# Designing a minibinder for a SpoIIAA-like protein

The target is a SpoIIAA-like protein from Jannaschia rubra.

Target sequence: MYEKLDAPENVWAIRLSGDLDRADIDAIYADLDGLLKSQRSIGAVVDFEGFNDASRDAVAADIRHELGLLGNLMQFRRLAVLTDKTWLGYIFERLDPIVPTLDIRIFPFGSAPEAIDWAADI

Starting design: SPLEELADFMDERLRKLEEIVGPDDPDAKKTRELNEEFRRSVEAGTPPPPEVRAAAPIHGLFGEAILPQ

Predicted complex (target, then binder):
Amino acid sequence: MYEKLDAPENVWAIRLSGDLDRADIDAIYADLDGLLKSQRSIGAVVDFEGFNDASRDAVAADIRHELGLLGNLMQFRRLAVLTDKTWLGYIFERLDPIVPTLDIRIFPFGSAPEAIDWAADI
Amino acid sequence: SPLEELADFMDERLRKLEEIVGPDDPDAKKTRELNEEFRRSVEAGTPPPPEVRAAAPIHGLFGEAILPQ
């Protein structure tokens, strides 16, 4: 399941917990789509602390939603990911110099308020 | 390398999509095209095209779902 976190109007902030199914993925992206229609530029925050797994149908749905977002790329200014997988930080650091309008940062678990504040400063 | 690990992860996500929708599905074909362009850029040591670069962070949203269970 997912939880929408308290955040400024220009920030899409969610926490993932337990196992995600297709319906969870569809709801997550419906919330994001709503924000993208109302805001010229957004910050995004995804907190993985409680996350366990996603079904194959959820992964397939996620990929299809991601493809649909390619037309909205310029609306994303900051992406904060709360994770303990430090290799993601290394990868995003290498991508960041290539896409100067999008900043990506990894935050440790428990830092959601800091991540939201950072993502809002756009 | 970390970039090769990301490319492998993107291909595993593609395999899961293809198992459900088939390899000829338009979304599966588009995902394959993006993954192939990303891997070519990794092998050449060059920046990937903008569309491919932007797709990589989005793919990472659920990267933890596939990595160690």

All structures and outcomes here come from computer prediction, and none has been confirmed by experiment.

## The binder's first and third helices

The first candidate, R13→I/E64→M, leaves the modelled interaction about where it was. In the binder's first helix, R13 forms salt bridges with target D62 and E66 and lies against I63. In the third, E64 touches target F48, F51 and K85 and hydrogen-bonds to T83. The candidate has no reliable placement on the target, so the tie says little about either swap, and the starting sequence remains the working design.

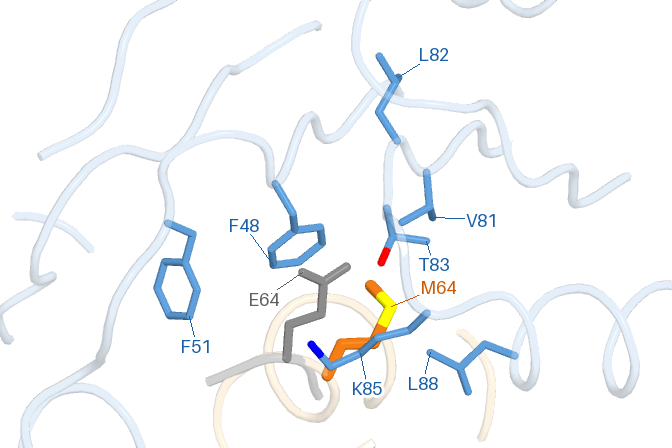
The E64→M swap near target F48, F51, T83 and K85, with the old side chain gray, the new one orange and target residues blue. Each close-up shows one of several predicted models, with close polar atoms joined by dashes; the discussion ignores those that don't recur across predictions.

L17→F/E51→M brings no clear predicted change. In the first helix, phenylalanine keeps leucine's contacts with target A60 and I63 and also reaches R64. In the third, methionine rests on target L70 as glutamate did. Elsewhere, binder P2 picks up target R94, while binder E19 loses its salt bridge to R56. These changes may offset one another, and neither swap is kept.

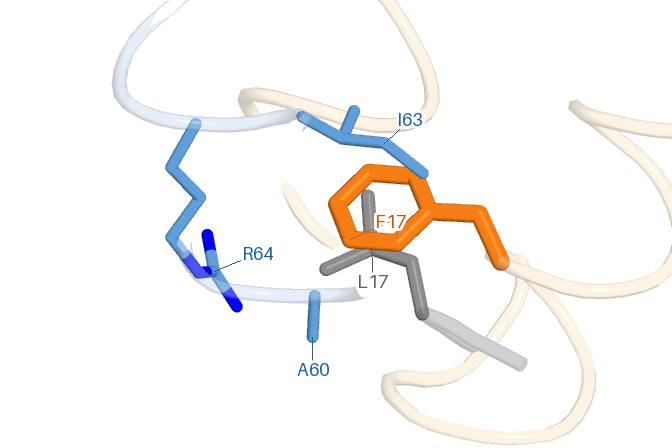
L17→F beside target A60, I63 and R64.

With L17→M alone, the modelled interaction gets stronger. Methionine retains target A60 and I63 and extends to R64, whose long side chain offers nonpolar surface below its charged tip. The extra reach probably helps, although phenylalanine reached as far without a net gain when paired with E51→M. M17 enters the working design.

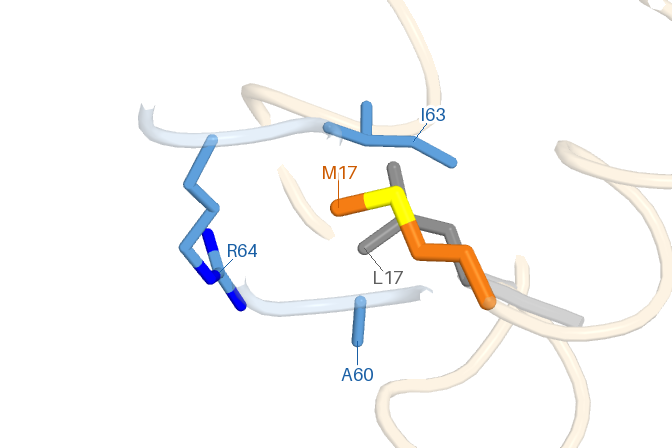
L17→M beside target A60, I63 and R64.

P2→A/E19→S/E64→A gives a predicted gain. In the first helix, A2 keeps target Y90 but lets go of I91, and S19 only grazes R56, giving up a salt bridge. A64 trades glutamate's contacts with target F48, T83 and K85 for one with L88, and binder A65 leaves F51. Removing a negative charge near target D84 and a hydrophobic surface may outweigh the lost polar bonds, but no swap is isolated. All three are carried forward.

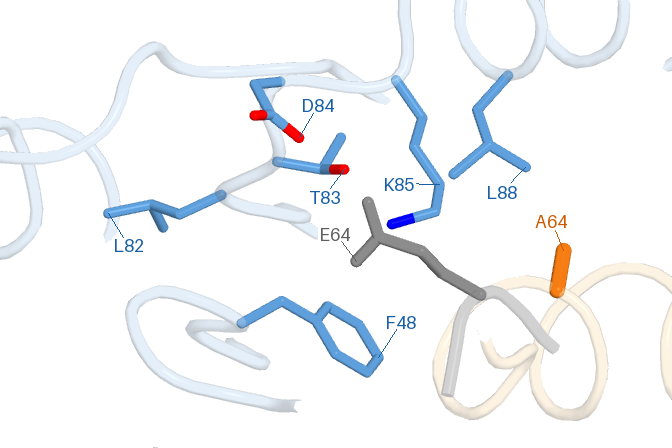
E64→A among target F48, T83, D84, K85 and L88.

## Polar contacts and their hydrophobic neighbours

A large predicted loss follows L3→M/R13→S/L67→M. Binder L3, near the start of the first helix, only brushes target R94 and L95, and binder L67, in the closing loop, only brushes F51. Serine is probably too short to replace R13's contacts with target D62, I63 and E66. The candidate has no dependable binding mode in which to check this, and it is dropped.

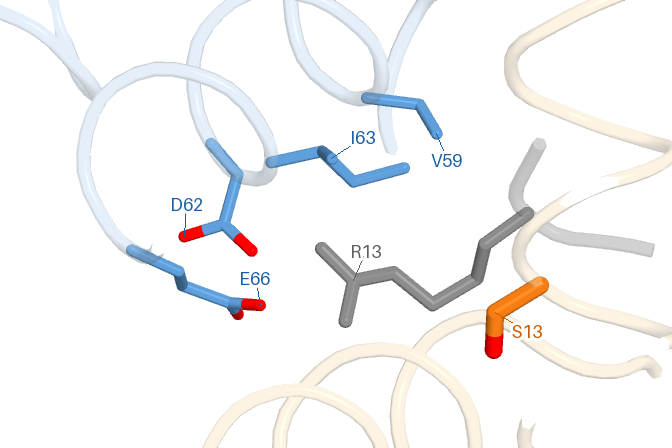
R13→S facing target V59, D62, I63 and E66.

Under R13→N/D27→W/I58→L, the modelled interaction becomes much weaker. Besides replacing R13, this candidate removes the salt bridge between D27, in the binder's second helix, and target R64. It also reshapes third-helix position 58, which touches target L73. Losing charge pairs on two helices could be costly, but the new arrangement is too uncertain to tell. The working design stays.

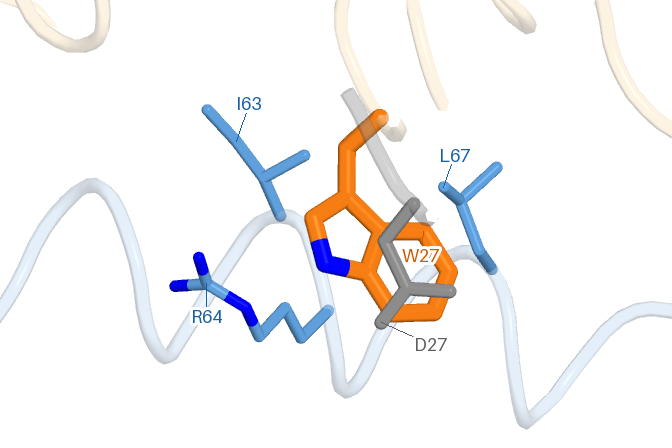
D27→W near target I63, R64 and L67.

D27→Y/P57→M/L61→M produces a steep predicted loss. Again the aspartate paired with target R64 goes. In the binder's third helix, P57 sits against target L95 and V99, and L61 against L79, F92 and I104. Methionine suits such oily surroundings chemically, so shape may matter here, though the model cannot place the candidate with confidence. None of the swaps is retained.

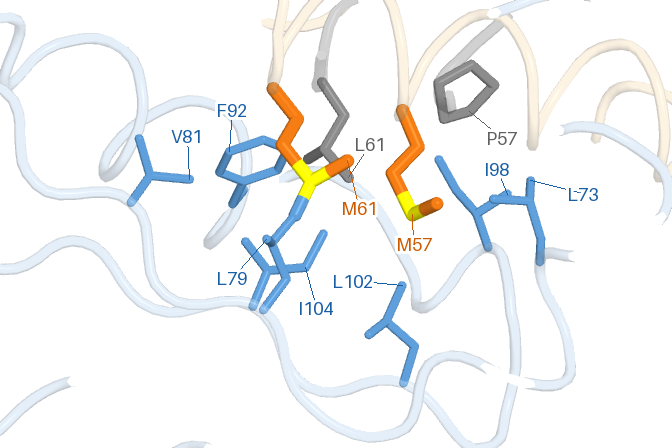
P57→M and L61→M among target L79, F92, I98, L102 and I104.

The modelled interaction weakens with H59→G/I66→F. Binder H59 hydrogen-bonds to target E66, which glycine scarcely contacts, and glycine also tends to destabilize a helix. At the end of the same third helix, F66 keeps isoleucine's contact with target D62 and adds F51 and A54. The added packing may simply fail to repay the loss of histidine, and both swaps are set aside.

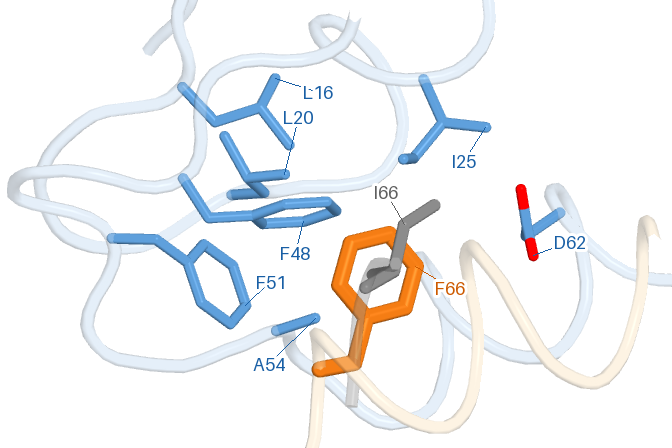
I66→F near target F48, F51, A54 and D62.

For K16→M/D27→E/L61→I, the predicted loss is large. Binder K16 lies against target V59 from the first helix, and methionine removes its charge. Glutamate preserves the charge that D27 presents to target R64 but lengthens the side chain, while isoleucine moves the branch of L61 closer to the backbone. Even these modest changes leave no trustworthy complex, so the cause is unresolved and the candidate is discarded.

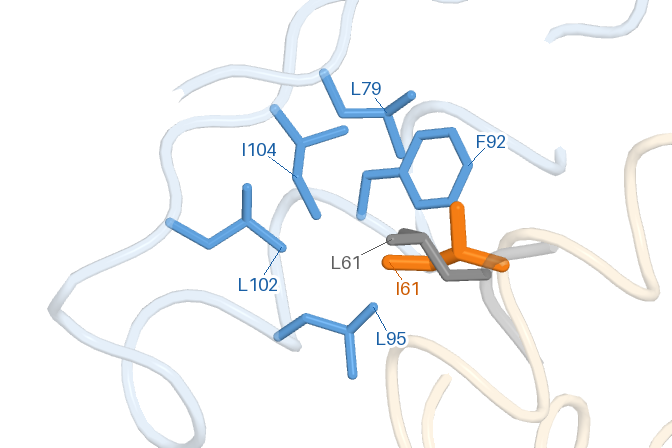
L61→I among target L79, F92, L95, L102 and I104.

K16→L/K30→R makes the modelled interaction far weaker. Binder K16 touches target V59, and K30, in the second helix, touches target L67. Both candidates that make position 16 nonpolar lose heavily, hinting that lysine offers more than packing. Each carries other swaps, however, and neither settles into a clear position on the target. Both lysines stay.

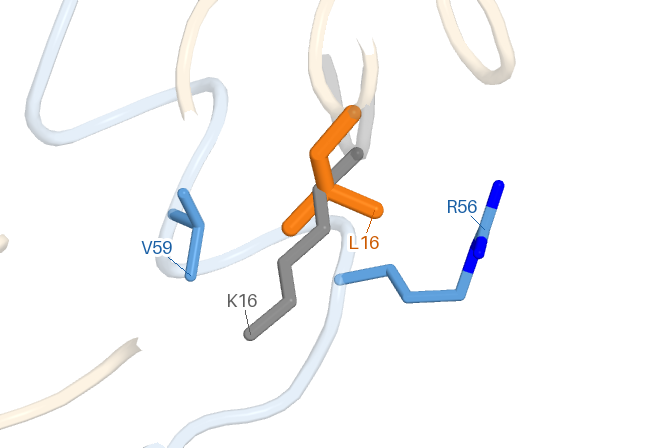
K16→L beside target R56 and V59.

## The target surface from D53 to F76

R13→Y/I20→E strengthens the modelled interaction. Y13 gives up arginine's salt bridges but covers target V59 and I63 and hydrogen-bonds to D62, so a positive charge is not essential here. Farther along the first helix, E20 keeps isoleucine's contacts with target R56 and D57 and adds a salt bridge to R56, despite the nearby negative charge of D57.

Binder A2 and L3 also settle against target R94, and F9 against W87, while I58 leaves L73. Either swap could be responsible for the predicted gain, and both join the working design.

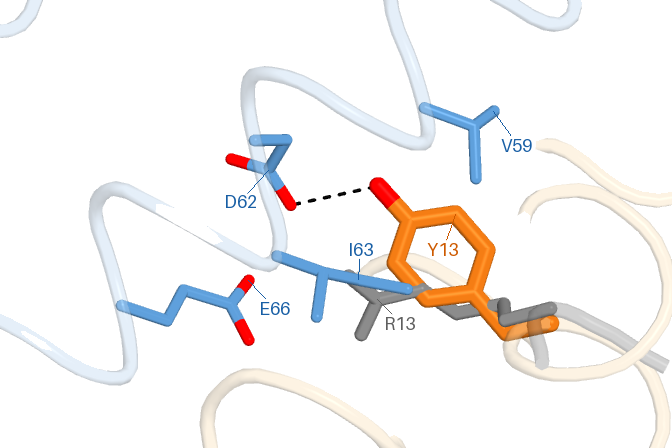
R13→Y facing target V59, D62, I63 and E66.

V21→L/L67→I results in a heavy predicted loss. Binder V21, late in the first helix, makes only glancing contact with target A60 and R64. Binder L67 hydrogen-bonds to target K85 through the backbone, which isoleucine could in principle do as well. These contacts do not explain the outcome, and the new complex is poorly defined. Neither swap is adopted.

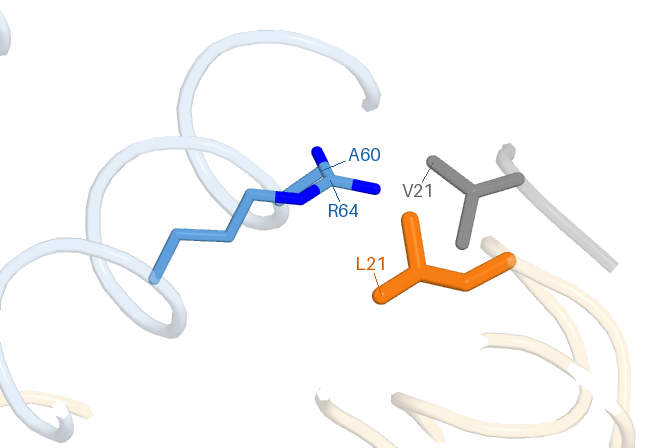
V21→L near target A60 and R64.

With E20→K/L67→D, the modelled interaction gets weaker. The binder shifts on the target, and K20 pairs with target D53, hydrogen-bonds to the backbone of A54 and touches V59, in place of glutamate's bridge to R56. Binder D67 hardly meets target K85.

Binder E5 gains a salt bridge to target R94, but A2 leaves Y90 and I91, and L3 leaves R94. New charge pairs apparently fail to compensate for the displaced contacts, so the working design is unchanged.

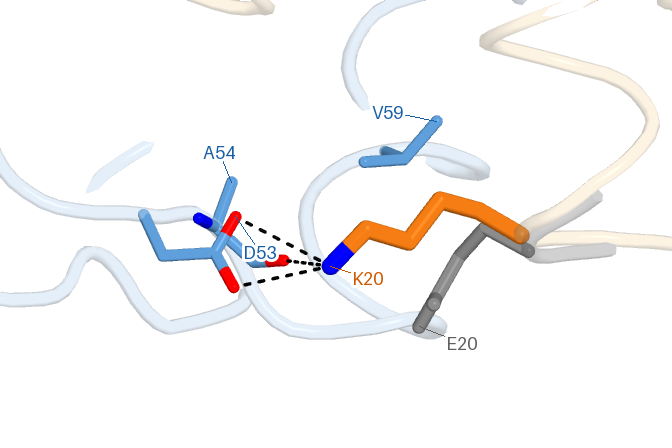
E20→K near target D53, A54 and V59, with the old binder superimposed on the new pose.

A predicted gain comes with M17→F/I58→F. F17 touches the same target residues as methionine: A60, I63 and R64. F58 moves from isoleucine's contact with target E66 to L73 and F76, a natural setting for an aromatic ring. Binder E20 gains target A60 and F38 gains L95, while D27, T31 and R53 lose some packing.

The new hydrophobic partners make position 58 the more plausible source, though it is not tested alone. Both phenylalanines are kept.

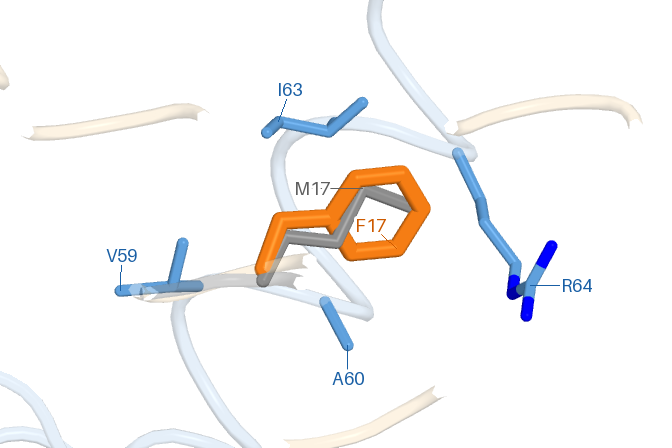
M17→F beside target V59, A60, I63 and R64.

## Around target L67 and the W87 to P100 stretch

L3→F/E20→Q/H59→L leaves the modelled interaction much weaker. Binder L3 now nestles against target R94, L95 and I98, where a ring may be too bulky. Glutamine removes the charge facing target R56, and leucine cannot reproduce the hydrogen bond from binder H59 to target E66. With no credible placement for the candidate, these remain possibilities, and it is not carried forward.

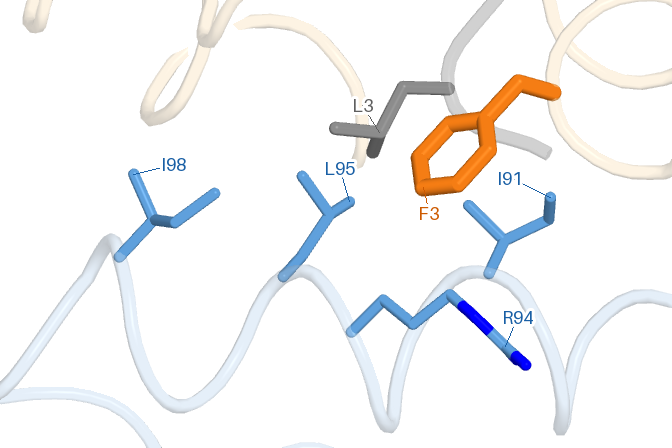
L3→F near target I91, R94, L95 and I98.

The predicted loss from L3→I/R53→Q/A64→L is severe. Binder I3 preserves the contacts with target R94, L95 and I98. In the third helix, Q53 only skims target I98, V99 and P100, whereas arginine lay against V99. L64 touches target W87 and L88, but alanine's backbone hydrogen bond to K85 is gone.

Binder P57, H59 and F62 gain contacts, while L61 loses target F92. The larger residue at 64 may unseat this helix, or the arginine may be missed. The working design stands.

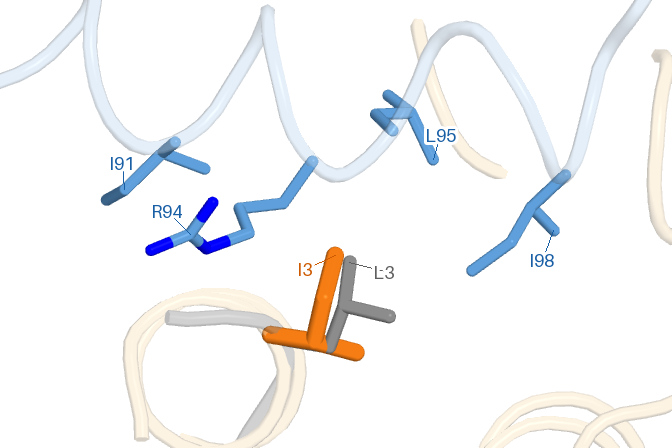
L3→I near target I91, R94, L95 and I98.

E12→A/T31→V yields a stronger modelled interaction. Position 12, in the first helix, has no lasting target contact before or after. In the second helix, T31 only grazes target I63 and L67, whereas valine packs against L67. Binder A64 also gains target L88.

Replacing a hydroxyl with a methyl plausibly suits this hydrophobic spot, although A12 might help indirectly by favoring a helix. Both swaps enter the working design.

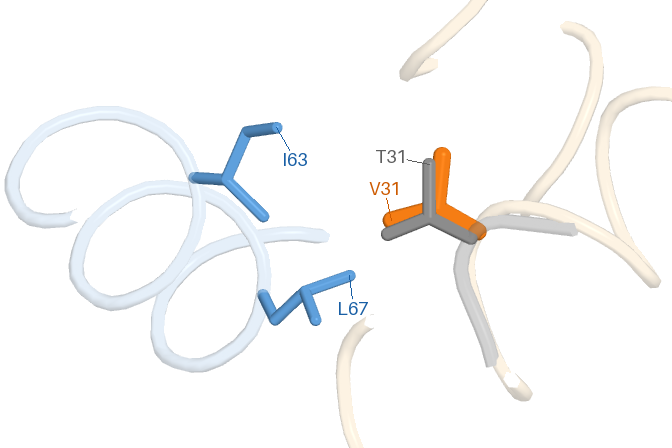
T31→V beside target I63 and L67.

P48→E/R53→N weakens the modelled interaction sharply. Binder P48, in the loop before the third helix, rests on target I98, and glutamate finds no stable partner. N53 touches target I98 instead of V99. Binder P50 gains target M74, but L3 loses I98 and A64 loses L88. A charged, more flexible loop and a shorter side chain at 53 probably suit this nonpolar patch poorly. Both swaps are dropped.

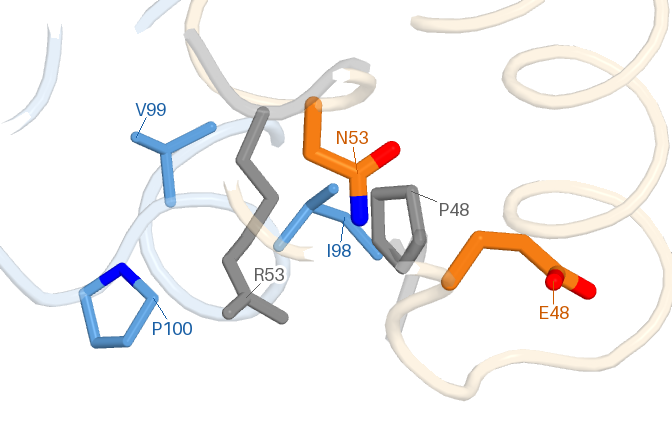
R53→N and P48→E near target I98, V99 and P100.

## The interface as a whole

The best design is the working design reached with E12→A/T31→V. Its modelled interaction is far stronger than that of the start, and its interface is predicted with confidence.

Final design: SALEELADFMDAYLRKFESEVGPDDPDAKKVRELNEEFRRSVEAGTPPPPEVRAAAPFHGLFGAAILPQ

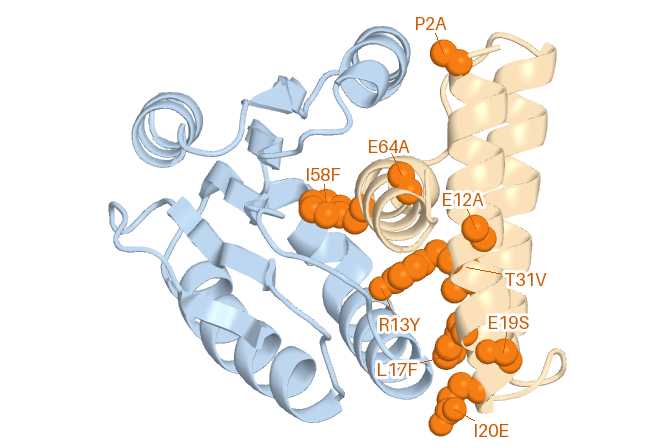
The final complex, with the target pale blue, the binder pale orange and side chains that differ from the start shown as orange spheres.

Along the target's R56 to L67 face, the predictions favor hydrophobic packing flanked by polar bonds. Binder Y13 supplies both a ring and a hydrogen bond, methionine or phenylalanine at 17 spans target A60, I63 and R64, and V31 meets target L67. Around them, binder K16 pairs with target D53, E20 with R56, and D25 and D27 with R64, while H59 hydrogen-bonds to E66.

Elsewhere, the predictions favor nonpolar side chains of fitting size. Binder F58 meets target L73 and F76, L61 meets F48, V81 and F92, and a small A64 lies beside K85 and L88. Binder L3, L6, P48 and P57, together with the long side chain of R53, cover the target patch from I91 to L102.

The predictions argue against nonpolar residues at binder position 16, reversing the charge at 20, replacing D27 or H59, shortening R53, putting a charge at 48, and leucine at 64. Each warning rests on swaps made in combination, so it marks a risk without establishing a cause.